# Nanobody edits against a Strongyloidea TPR_REGION domain-containing protein

An arginine, offering both a charged tip and a long stem to pack against, marks the helical site considered here on a TPR_REGION domain-containing protein from Strongyloidea. All structures and outcomes below are computed rather than measured, and real binding may differ.

Target sequence: MVTKLTSAESLKDAGNDAMKREQWKEANDCYTDALHLTSDDDKTLRATLYRNRSLSRLKQGDFEGAESDCTKGMR

Starting nanobody: QVQLQESGGGLVQAGGSLRLSCAASGNIDSADLYGWYRQAPGKERELVAGITGDGLTLYADSVKGRFTISRDNAKNTVYLQMNSLKPEDTAVYYCAVQKFLGYDDSGEYDYWGQGTQVTVSS

The predicted pose of the binder on its target:
Amino acid sequence: MVTKLTSAESLKDAGNDAMKREQWKEANDCYTDALHLTSDDDKTLRATLYRNRSLSRLKQGDFEGAESDCTKGMR
Amino acid sequence: QVQLQESGGGLVQAGGSLRLSCAASGNIDSADLYGWYRQAPGKERELVAGITGDGLTLYADSVKGRFTISRDNAKNTVYLQMNSLKPEDTAVYYCAVQKFLGYDDSGEYDYWGQGTQVTVSS
């Protein structure tokens, strides 16, 4: 778990692939892991990750988490 | 290519109602998220309500129970019914579409309208 080849961008792509397969929990976990690999300077990527996670959370019925992530995706 | 056209904004007294419409052109699939966002003077843009292609909805806490988002798939149009309006709801309201299944982060899957002013007077 220390390699940059498993970068935030690659985890985002893995999450997107999970969303295509309707694996909402897997997607959520991928986006969460991607966020942990970002820094505060990755504003665009972090906004994208939060936005994508809000959708996976909505699909899982986590409406409160989805709303929180939508707000963070605007920042 | 998606184009968004907003309508329904205006001036209304507190307690009143407005209905915003956002007509989308282009190909929108079931993974898309339609969002209504607003930005008041001096504040950051915030999500107000969202609806997915398969009908799942979400709302900001500040508008729950007062606003209702809905979608007419045949017309490719999203509505925001705003009831019990308060002066705090005064903002420019933007429609946005996020095409998730594109998997492309180039920004071509994030589309925004030009905004419509909603002004709620006391």
């Amino acid at each position: 778990m220390v390699t940059k080849l498993t970068s935030a961008e690659s985890l985002k792509d893995a999450g997107n692939d999970a969303m295509k397969r309707e694996q909402w929990k897997e997607a959520n976990d991928c986006y969460t892991d991607a966020l942990h690999l970002t820094s505060d300077d990755d504003k665009t990527l972090r906004a994208t990750l939060y936005r994508n996670r809000s959708l996976s959370r909505l699909k899982q019925g986590d409406f409160e988490g989805a709303e929180s992530d939508c707000t963070k995706g605007m920042r | 290519q998606v184009q968004l056209q907003e309508s329904g904004g205006g001036l209304v007294q507190a307690g009143g109602s407005l209905r915003l419409s956002c007509a989308a052109s282009g190909n929108i699939d079931s993974a898309d998220l339609y969002g209504w966002y607003r930005q008041a003077p001096g504040k950051e843009r915030e999500l107000v309500a969202g609806i997915t292609g398969d009908g799942l909805t979400l709302y900001a806490d500040s508008v729950k129970g007062r606003f209702t988002i809905s979608r007419d798939n045949a017309k490719n149009t999203v509505y925001l019914q705003m009831n019990s309006l308060k002066p705090e709801d005064t903002a420019v309201y933007y429609c946005a579409v996020q095409k998730f299944l594109g998997y492309d982060d180039s920004g071509e899957y994030d589309y925004w309208g030009q905004g419509t002013q909603v002004t709620v007077s006391s």

Numbering is sequential along each chain, with no antibody scheme. Initially, the binder's CDR3 covers target R51 and a patch around M19, CDR2 meets target L58, K59 and E67, and the framework rests on target C70 and M74. Each mutant is made from the template, the best design so far, and compared with it.

Mutant 1. Y103->E + Y109->Q leaves predicted affinity about unchanged. In CDR3, Y103 lies against target N16 and K20, whereas glutamate keeps only K20 and forms a salt bridge with it. Position 109 gives up its marginal contacts, and binder E108 replaces Q98 against target R51. The new charge pair may merely offset lost packing.

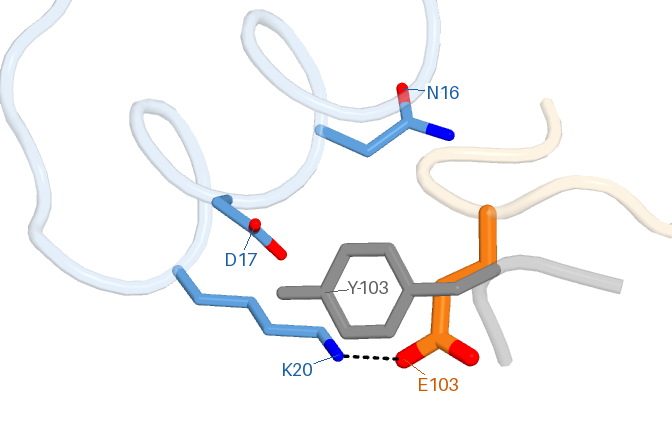
Y103->E near target N16, D17 and K20, with the old side chain gray, the new one orange and target residues blue. Only one of the repeated predictions is pictured each time, with dashes for its possible hydrogen bonds; the text counts only contacts that most of the models share.

Mutant 2. L58->N + Q98->M ranks lower. In the template, binder L58 in CDR2 packs against target L58 and E67, and Q98 in CDR3 against target R51. The mutant cannot be placed reliably. Losing a hydrophobic leucine pairing is a plausible cause, although the two edits are not separated.

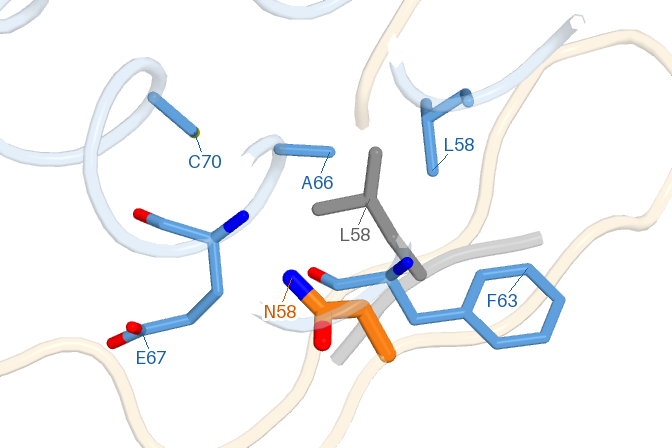
Binder L58->N near target L58, F63, A66, E67 and C70.

Mutant 3. L56->F + Y59->M is predicted to be tolerated, without gain. Phenylalanine covers target L58 and K59 as leucine does, suggesting room for a larger hydrophobic group in this part of CDR2. Methionine drops a faint contact with target E67, while binder D110 gains a hydrogen bond to the backbone of target R75.

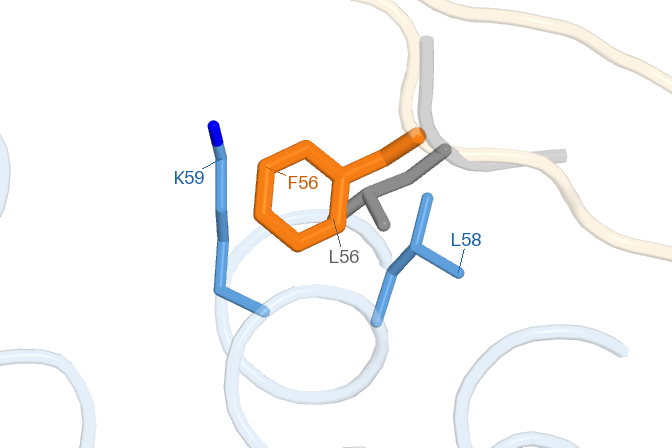
L56->F beside target L58 and K59.

Mutant 4. F100->T + Y103->L ranks level with the template. The F100 ring contacts target M19, N52 and L55, while the smaller threonine meets R51 instead. L103 retains target K20 but not N16. Binder L101 and D32 take up target M19 and L55 respectively, which may compensate for the missing ring.

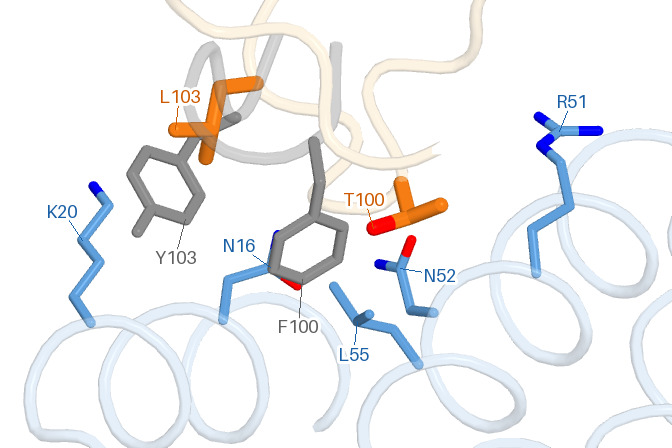
F100->T + Y103->L near target N16, K20, R51, N52 and L55, with the old binder laid onto the new pose.

Mutant 5. For Y103->S + D105->Q, the predicted effect is neutral. Serine gives up the tyrosine's packing against target N16 and K20, position 105 no longer grazes target T48, and binder Q98 leaves target R51. The contacts of Y103 therefore appear dispensable.

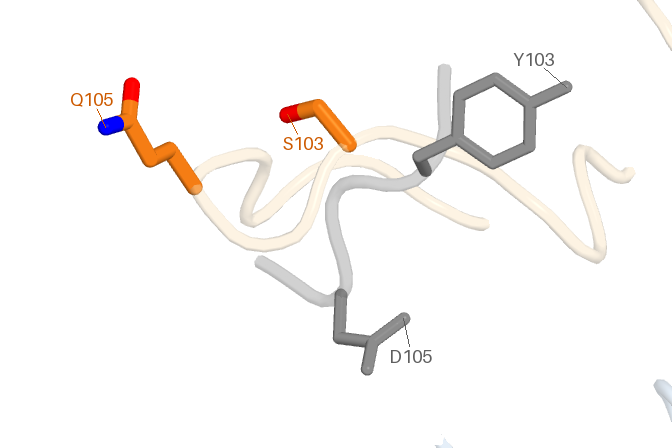
Y103->S + D105->Q, with the old binder laid onto the new pose and no target residue close enough to draw.

Mutant 6. With L58->K + L101->Q, predicted affinity decreases. Binder L101 has no stable contact to lose, whereas binder L58 sits against target L58 and E67. Lysine could in principle pair with that glutamate, but no dependable pose emerges. Suspicion again falls on removing the CDR2 leucine.

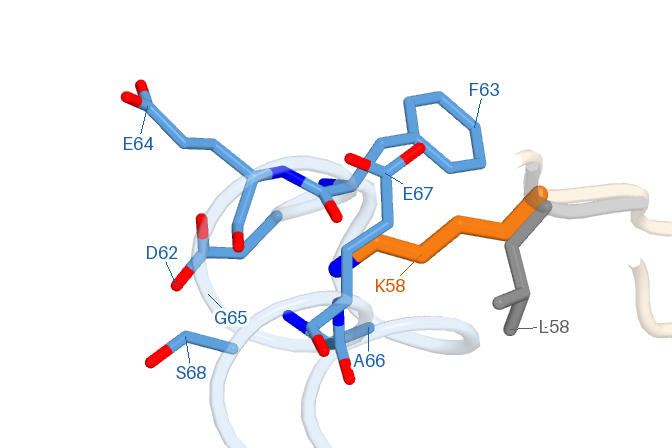
Binder L58->K near target F63, E64, A66 and E67, with the mutant laid onto the earlier design's pose.

Mutant 7. L56->T + F100->L comes out even in the prediction. Threonine only brushes target L58 and F63, giving up the packing of L56. L100 meets target R51 and L55 and forms a backbone-to-backbone hydrogen bond with N52. New hydrogen bonds from binder Y37 and K99, to target C70 and R51 respectively, may help balance the loss.

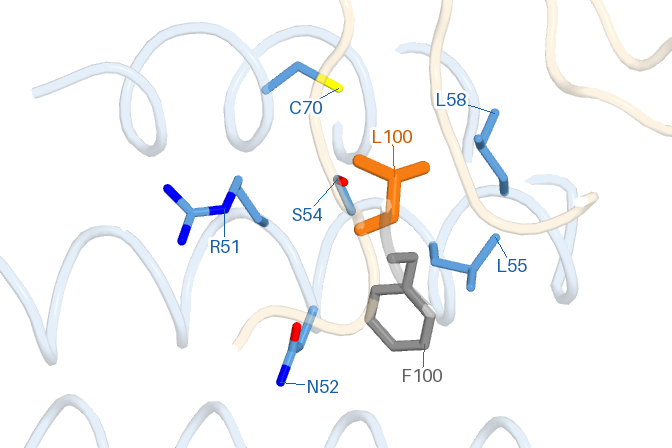
F100->L near target R51, N52 and L55, with the old binder laid onto the new pose.

Mutant 8. Y59->K + Y103->T makes little difference to the ranking. Like the tyrosine it replaces, K59 only skims target E67, forming no salt bridge despite its complementary charge. T103 loses target N16 and K20. Target R51 trades packing with binder Q98 for a hydrogen bond to the K99 backbone.

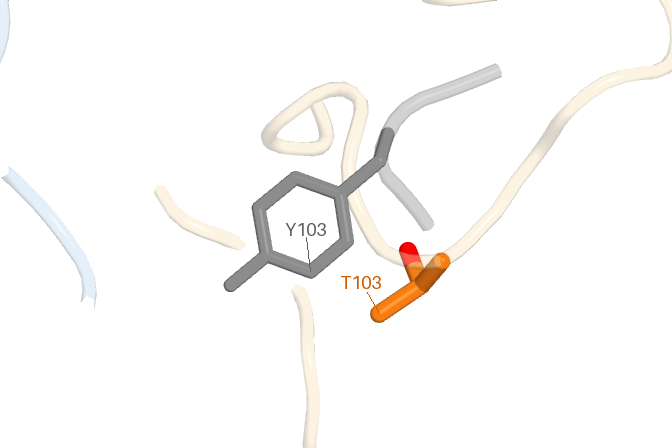
Y103->T, with the old binder laid onto the new pose and no target residue within drawing range.

Mutant 9. Q98->V + Y103->A is predicted to be tolerated, with no advantage. Valine preserves packing against target R51, presumably along its stem. Alanine gives up target N16 and K20, while binder L101 settles against target M19 and L55. Again, position 103 seems not to need a large side chain.

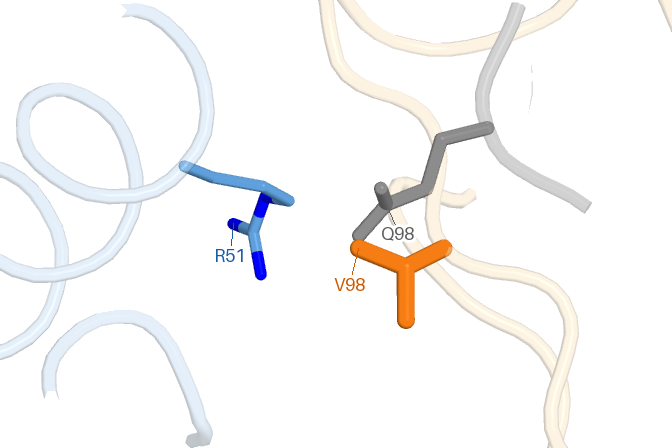
Q98->V beside target R51.

Mutant 10. Predicted affinity holds steady with Y103->F + D110->Y. F103 makes no lasting contact here. At position 110 in CDR3, the salt bridge to target R51 gives way to packing against R51 and M74, suggesting that an uncharged surface can substitute for the charge pair.

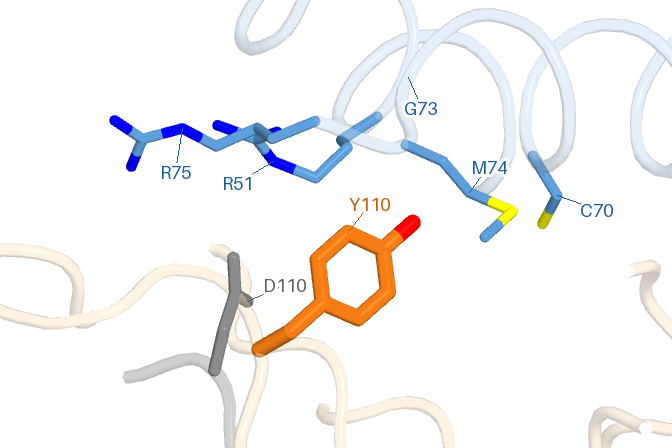
D110->Y near target R51, C70 and M74, with the old binder laid onto the new pose.

Mutant 11. Y59->H + Y103->F ranks alongside the template. Histidine remains at the fringe of target E67. This time F103 packs against target N16 and M19, and its backbone hydrogen-bonds to N16. The same phenylalanine thus appears with or without contacts, to no evident effect on rank.

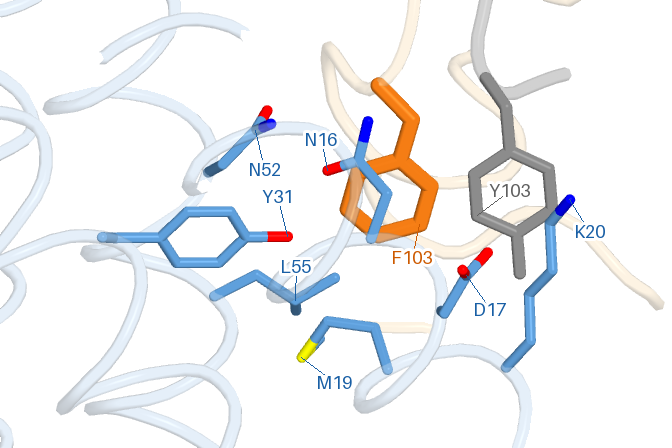
Y103->F near target N16, M19, K20 and N52.

Mutant 12. D54->W + F100->Y has a neutral predicted effect. Tryptophan exchanges the CDR2 salt bridge to target K59 for hydrophobic contact with target L55 and L58. Y100 keeps target M19 and L55 but loses N52. The pose shifts, separating the two L58 side chains and bringing binder L33 and L47 onto target M74, so gains and losses may cancel.

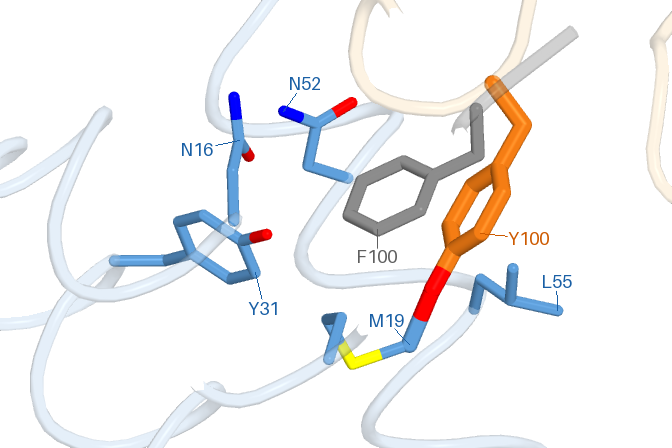
F100->Y near target N16, M19, Y31, N52 and L55.

Mutant 13. L58->Q + Y59->I comes out behind in the prediction. The leucine facing target L58 and E67 is replaced, and the pose becomes uncertain. Binder Y59 hardly reaches target E67 and accepts other replacements, so a polar residue at binder position 58 is the likelier cause.

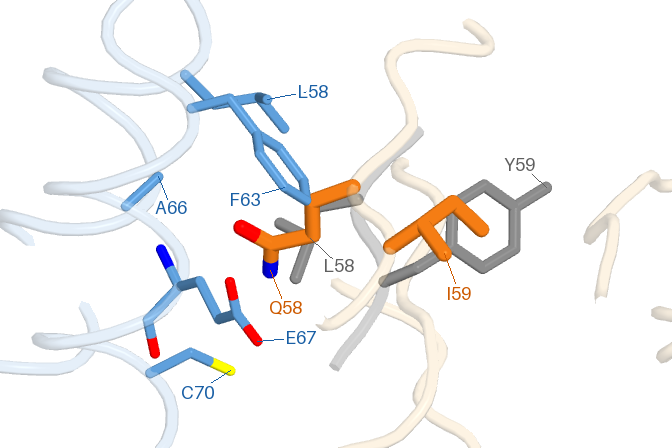
Binder L58->Q + Y59->I near target L58, F63, A66, E67 and C70.

Mutant 14. F100->T + L101->P ranks higher and becomes the template. T100 only grazes target M19 and L55, but proline packs against target N16, M19 and N52, where L101 has no steady contact. The pose shifts, and binder D32 forms a salt bridge with target K59. Since mutant 4 also carries T100 without gain, proline plausibly helps, perhaps by stiffening the loop, but it is not tested alone.

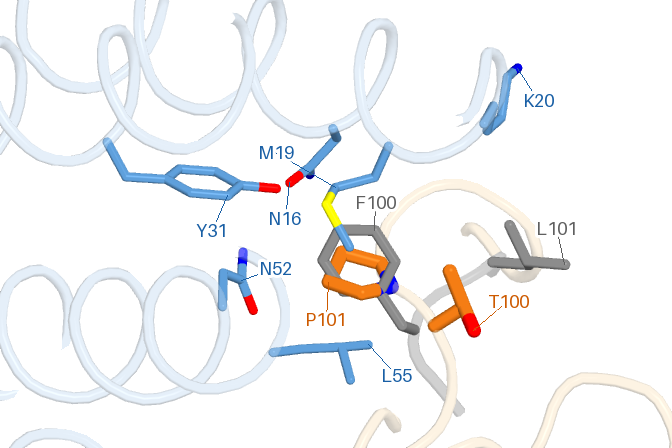
F100->T + L101->P near target N16, M19, N52 and L55.

Mutant 15. With L33->R + Q98->L, predicted affinity decreases sharply. In the template, L33 in CDR1 lightly touches target L58 and C70, while Q98 packs against target R51 and hydrogen-bonds to its backbone. The mutant has no trustworthy pose. A bulky charge beside nonpolar residues, loss of the glutamine's hydrogen bond, or both could be responsible.

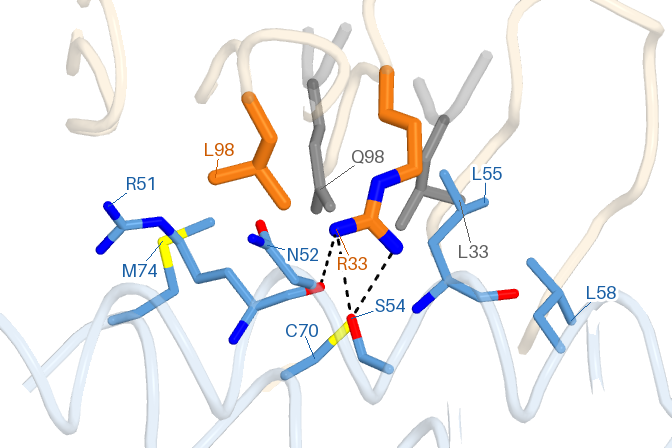
L33->R + Q98->L near target R51, S54, L55, L58 and C70.

Mutant 16. Q98->Y + G102->P leaves the rank essentially unchanged. Tyrosine keeps the packing with target R51 but not the hydrogen bond. P102 lies against target N16 and M19, where glycine makes little contact. In a shifted pose, the binder's Y103 backbone hydrogen-bonds to target N16 and N52, possibly offsetting losses that include the D32 salt bridge.

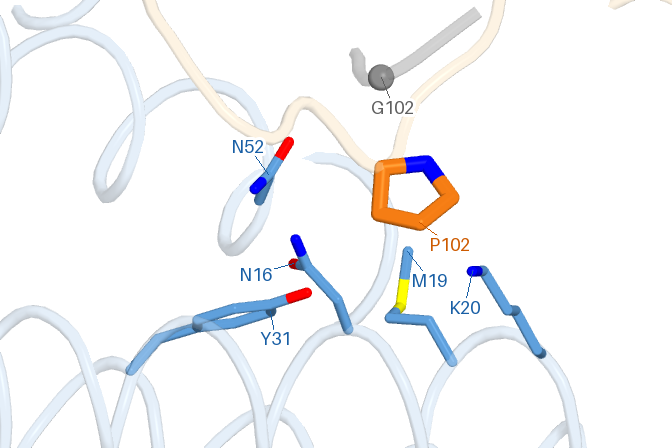
G102->P near target N16, M19, K20 and N52, with the old binder laid onto the new pose.

Mutant 17. Y109->S + D110->L is predicted to be advantageous, and both edits are carried forward. Leucine loses the salt bridge to target R51 but still packs against R51 and M74. Position 109 swaps a glancing contact with target N16 for one with R51. A nonpolar side chain may better suit the methionine and the arginine's stem, though the contacts alone do not explain the gain.

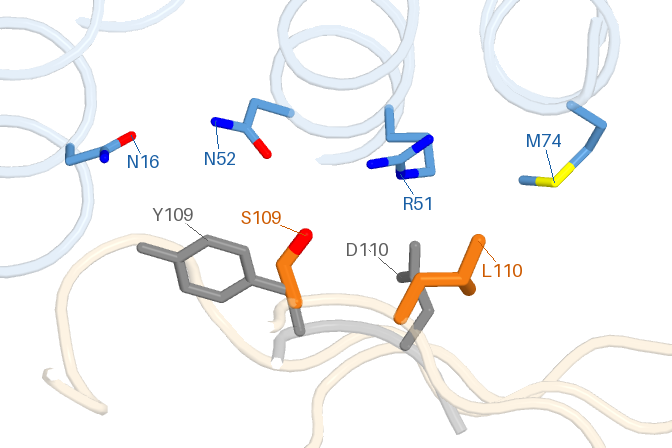
Y109->S + D110->L near target N16, R51, N52 and M74.

Mutant 18. Y34->M + T100->F comes out far ahead in the prediction and becomes the template. T100 has no stable contact by this stage, whereas the restored phenylalanine, now beside P101, reaches target M19 and W24, good partners for an aromatic ring. Binder Q98 and S109 gain hydrogen bonds to target S54 and R51 respectively. Binder L33 replaces D32 against target L55, and the D32 salt bridge disappears. Position 34 has no steady target contact before or after, but may contribute indirectly.

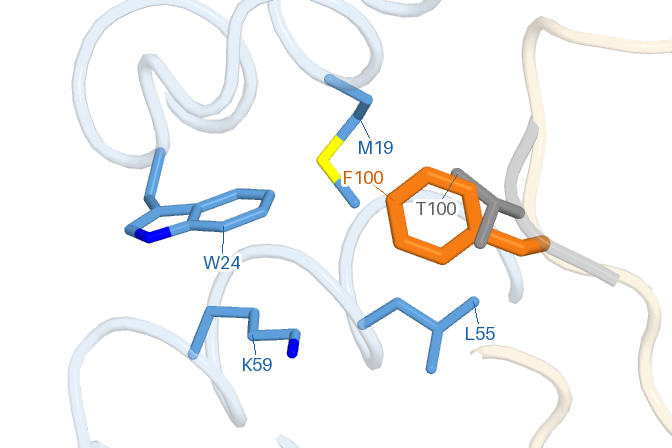
T100->F near target M19, W24, L55 and K59.

Mutant 19. The predicted effect of Q98->M + P101->L is strongly negative. Methionine packs against target R51 and C70 but loses the glutamine's hydrogen bonds to S54 and the R51 backbone. L101 exchanges proline's packing against target M19 and N52 for a backbone hydrogen bond to N52, and binder F100 leaves target W24. Lost polar anchoring and a looser loop are both plausible causes.

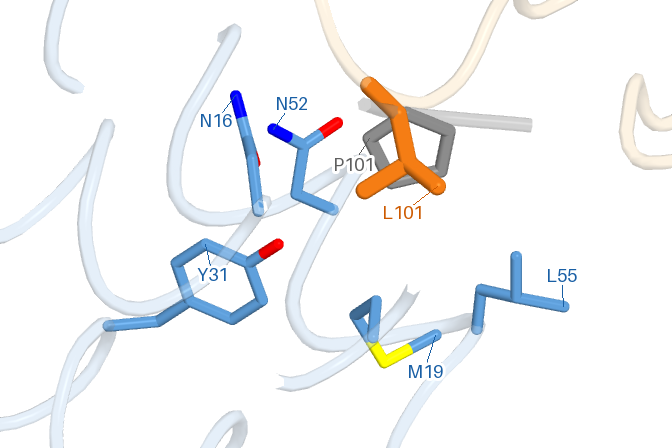
P101->L near target N16, M19, Y31, N52 and L55.

The best design is mutant 18, which differs from the start by Y34->M + L101->P + Y109->S + D110->L. It ranks far higher than the starting nanobody, and its predicted interface is moderately confident.

Final sequence: QVQLQESGGGLVQAGGSLRLSCAASGNIDSADLMGWYRQAPGKERELVAGITGDGLTLYADSVKGRFTISRDNAKNTVYLQMNSLKPEDTAVYYCAVQKFPGYDDSGESLYWGQGTQVTVSS

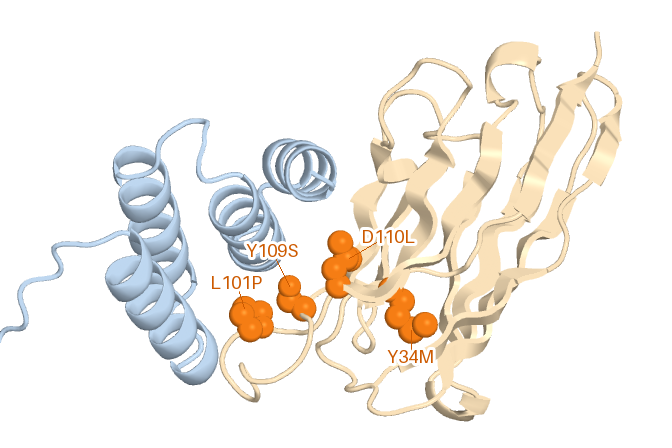
The final complex, with the target pale blue, the binder pale orange and side chains that differ from the start as orange spheres.

Against this target, the predictions favor a CDR3 with an aromatic ring at 100 and proline at 101, together covering target M19, W24 and N52. Around target R51, they favor hydrogen bonding from glutamine at 98 and serine at 109, with leucine at 110 extending to target M74; a salt bridge to the arginine appears unnecessary. In CDR2, they favor keeping leucine at 58 against target L58 and E67, supported by the more replaceable D54 and L56 at target K59. Binder framework residues Y37, L47 and W112 supply hydrophobic cover for target C70 and M74, while binder positions 59 and 103 tolerate varied side chains.

The predictions disfavor polar or charged residues at binder position 58, arginine at 33 combined with leucine at 98, and removing Q98 and P101 together. Because every mutant carries paired edits, preferences at single positions remain inferences.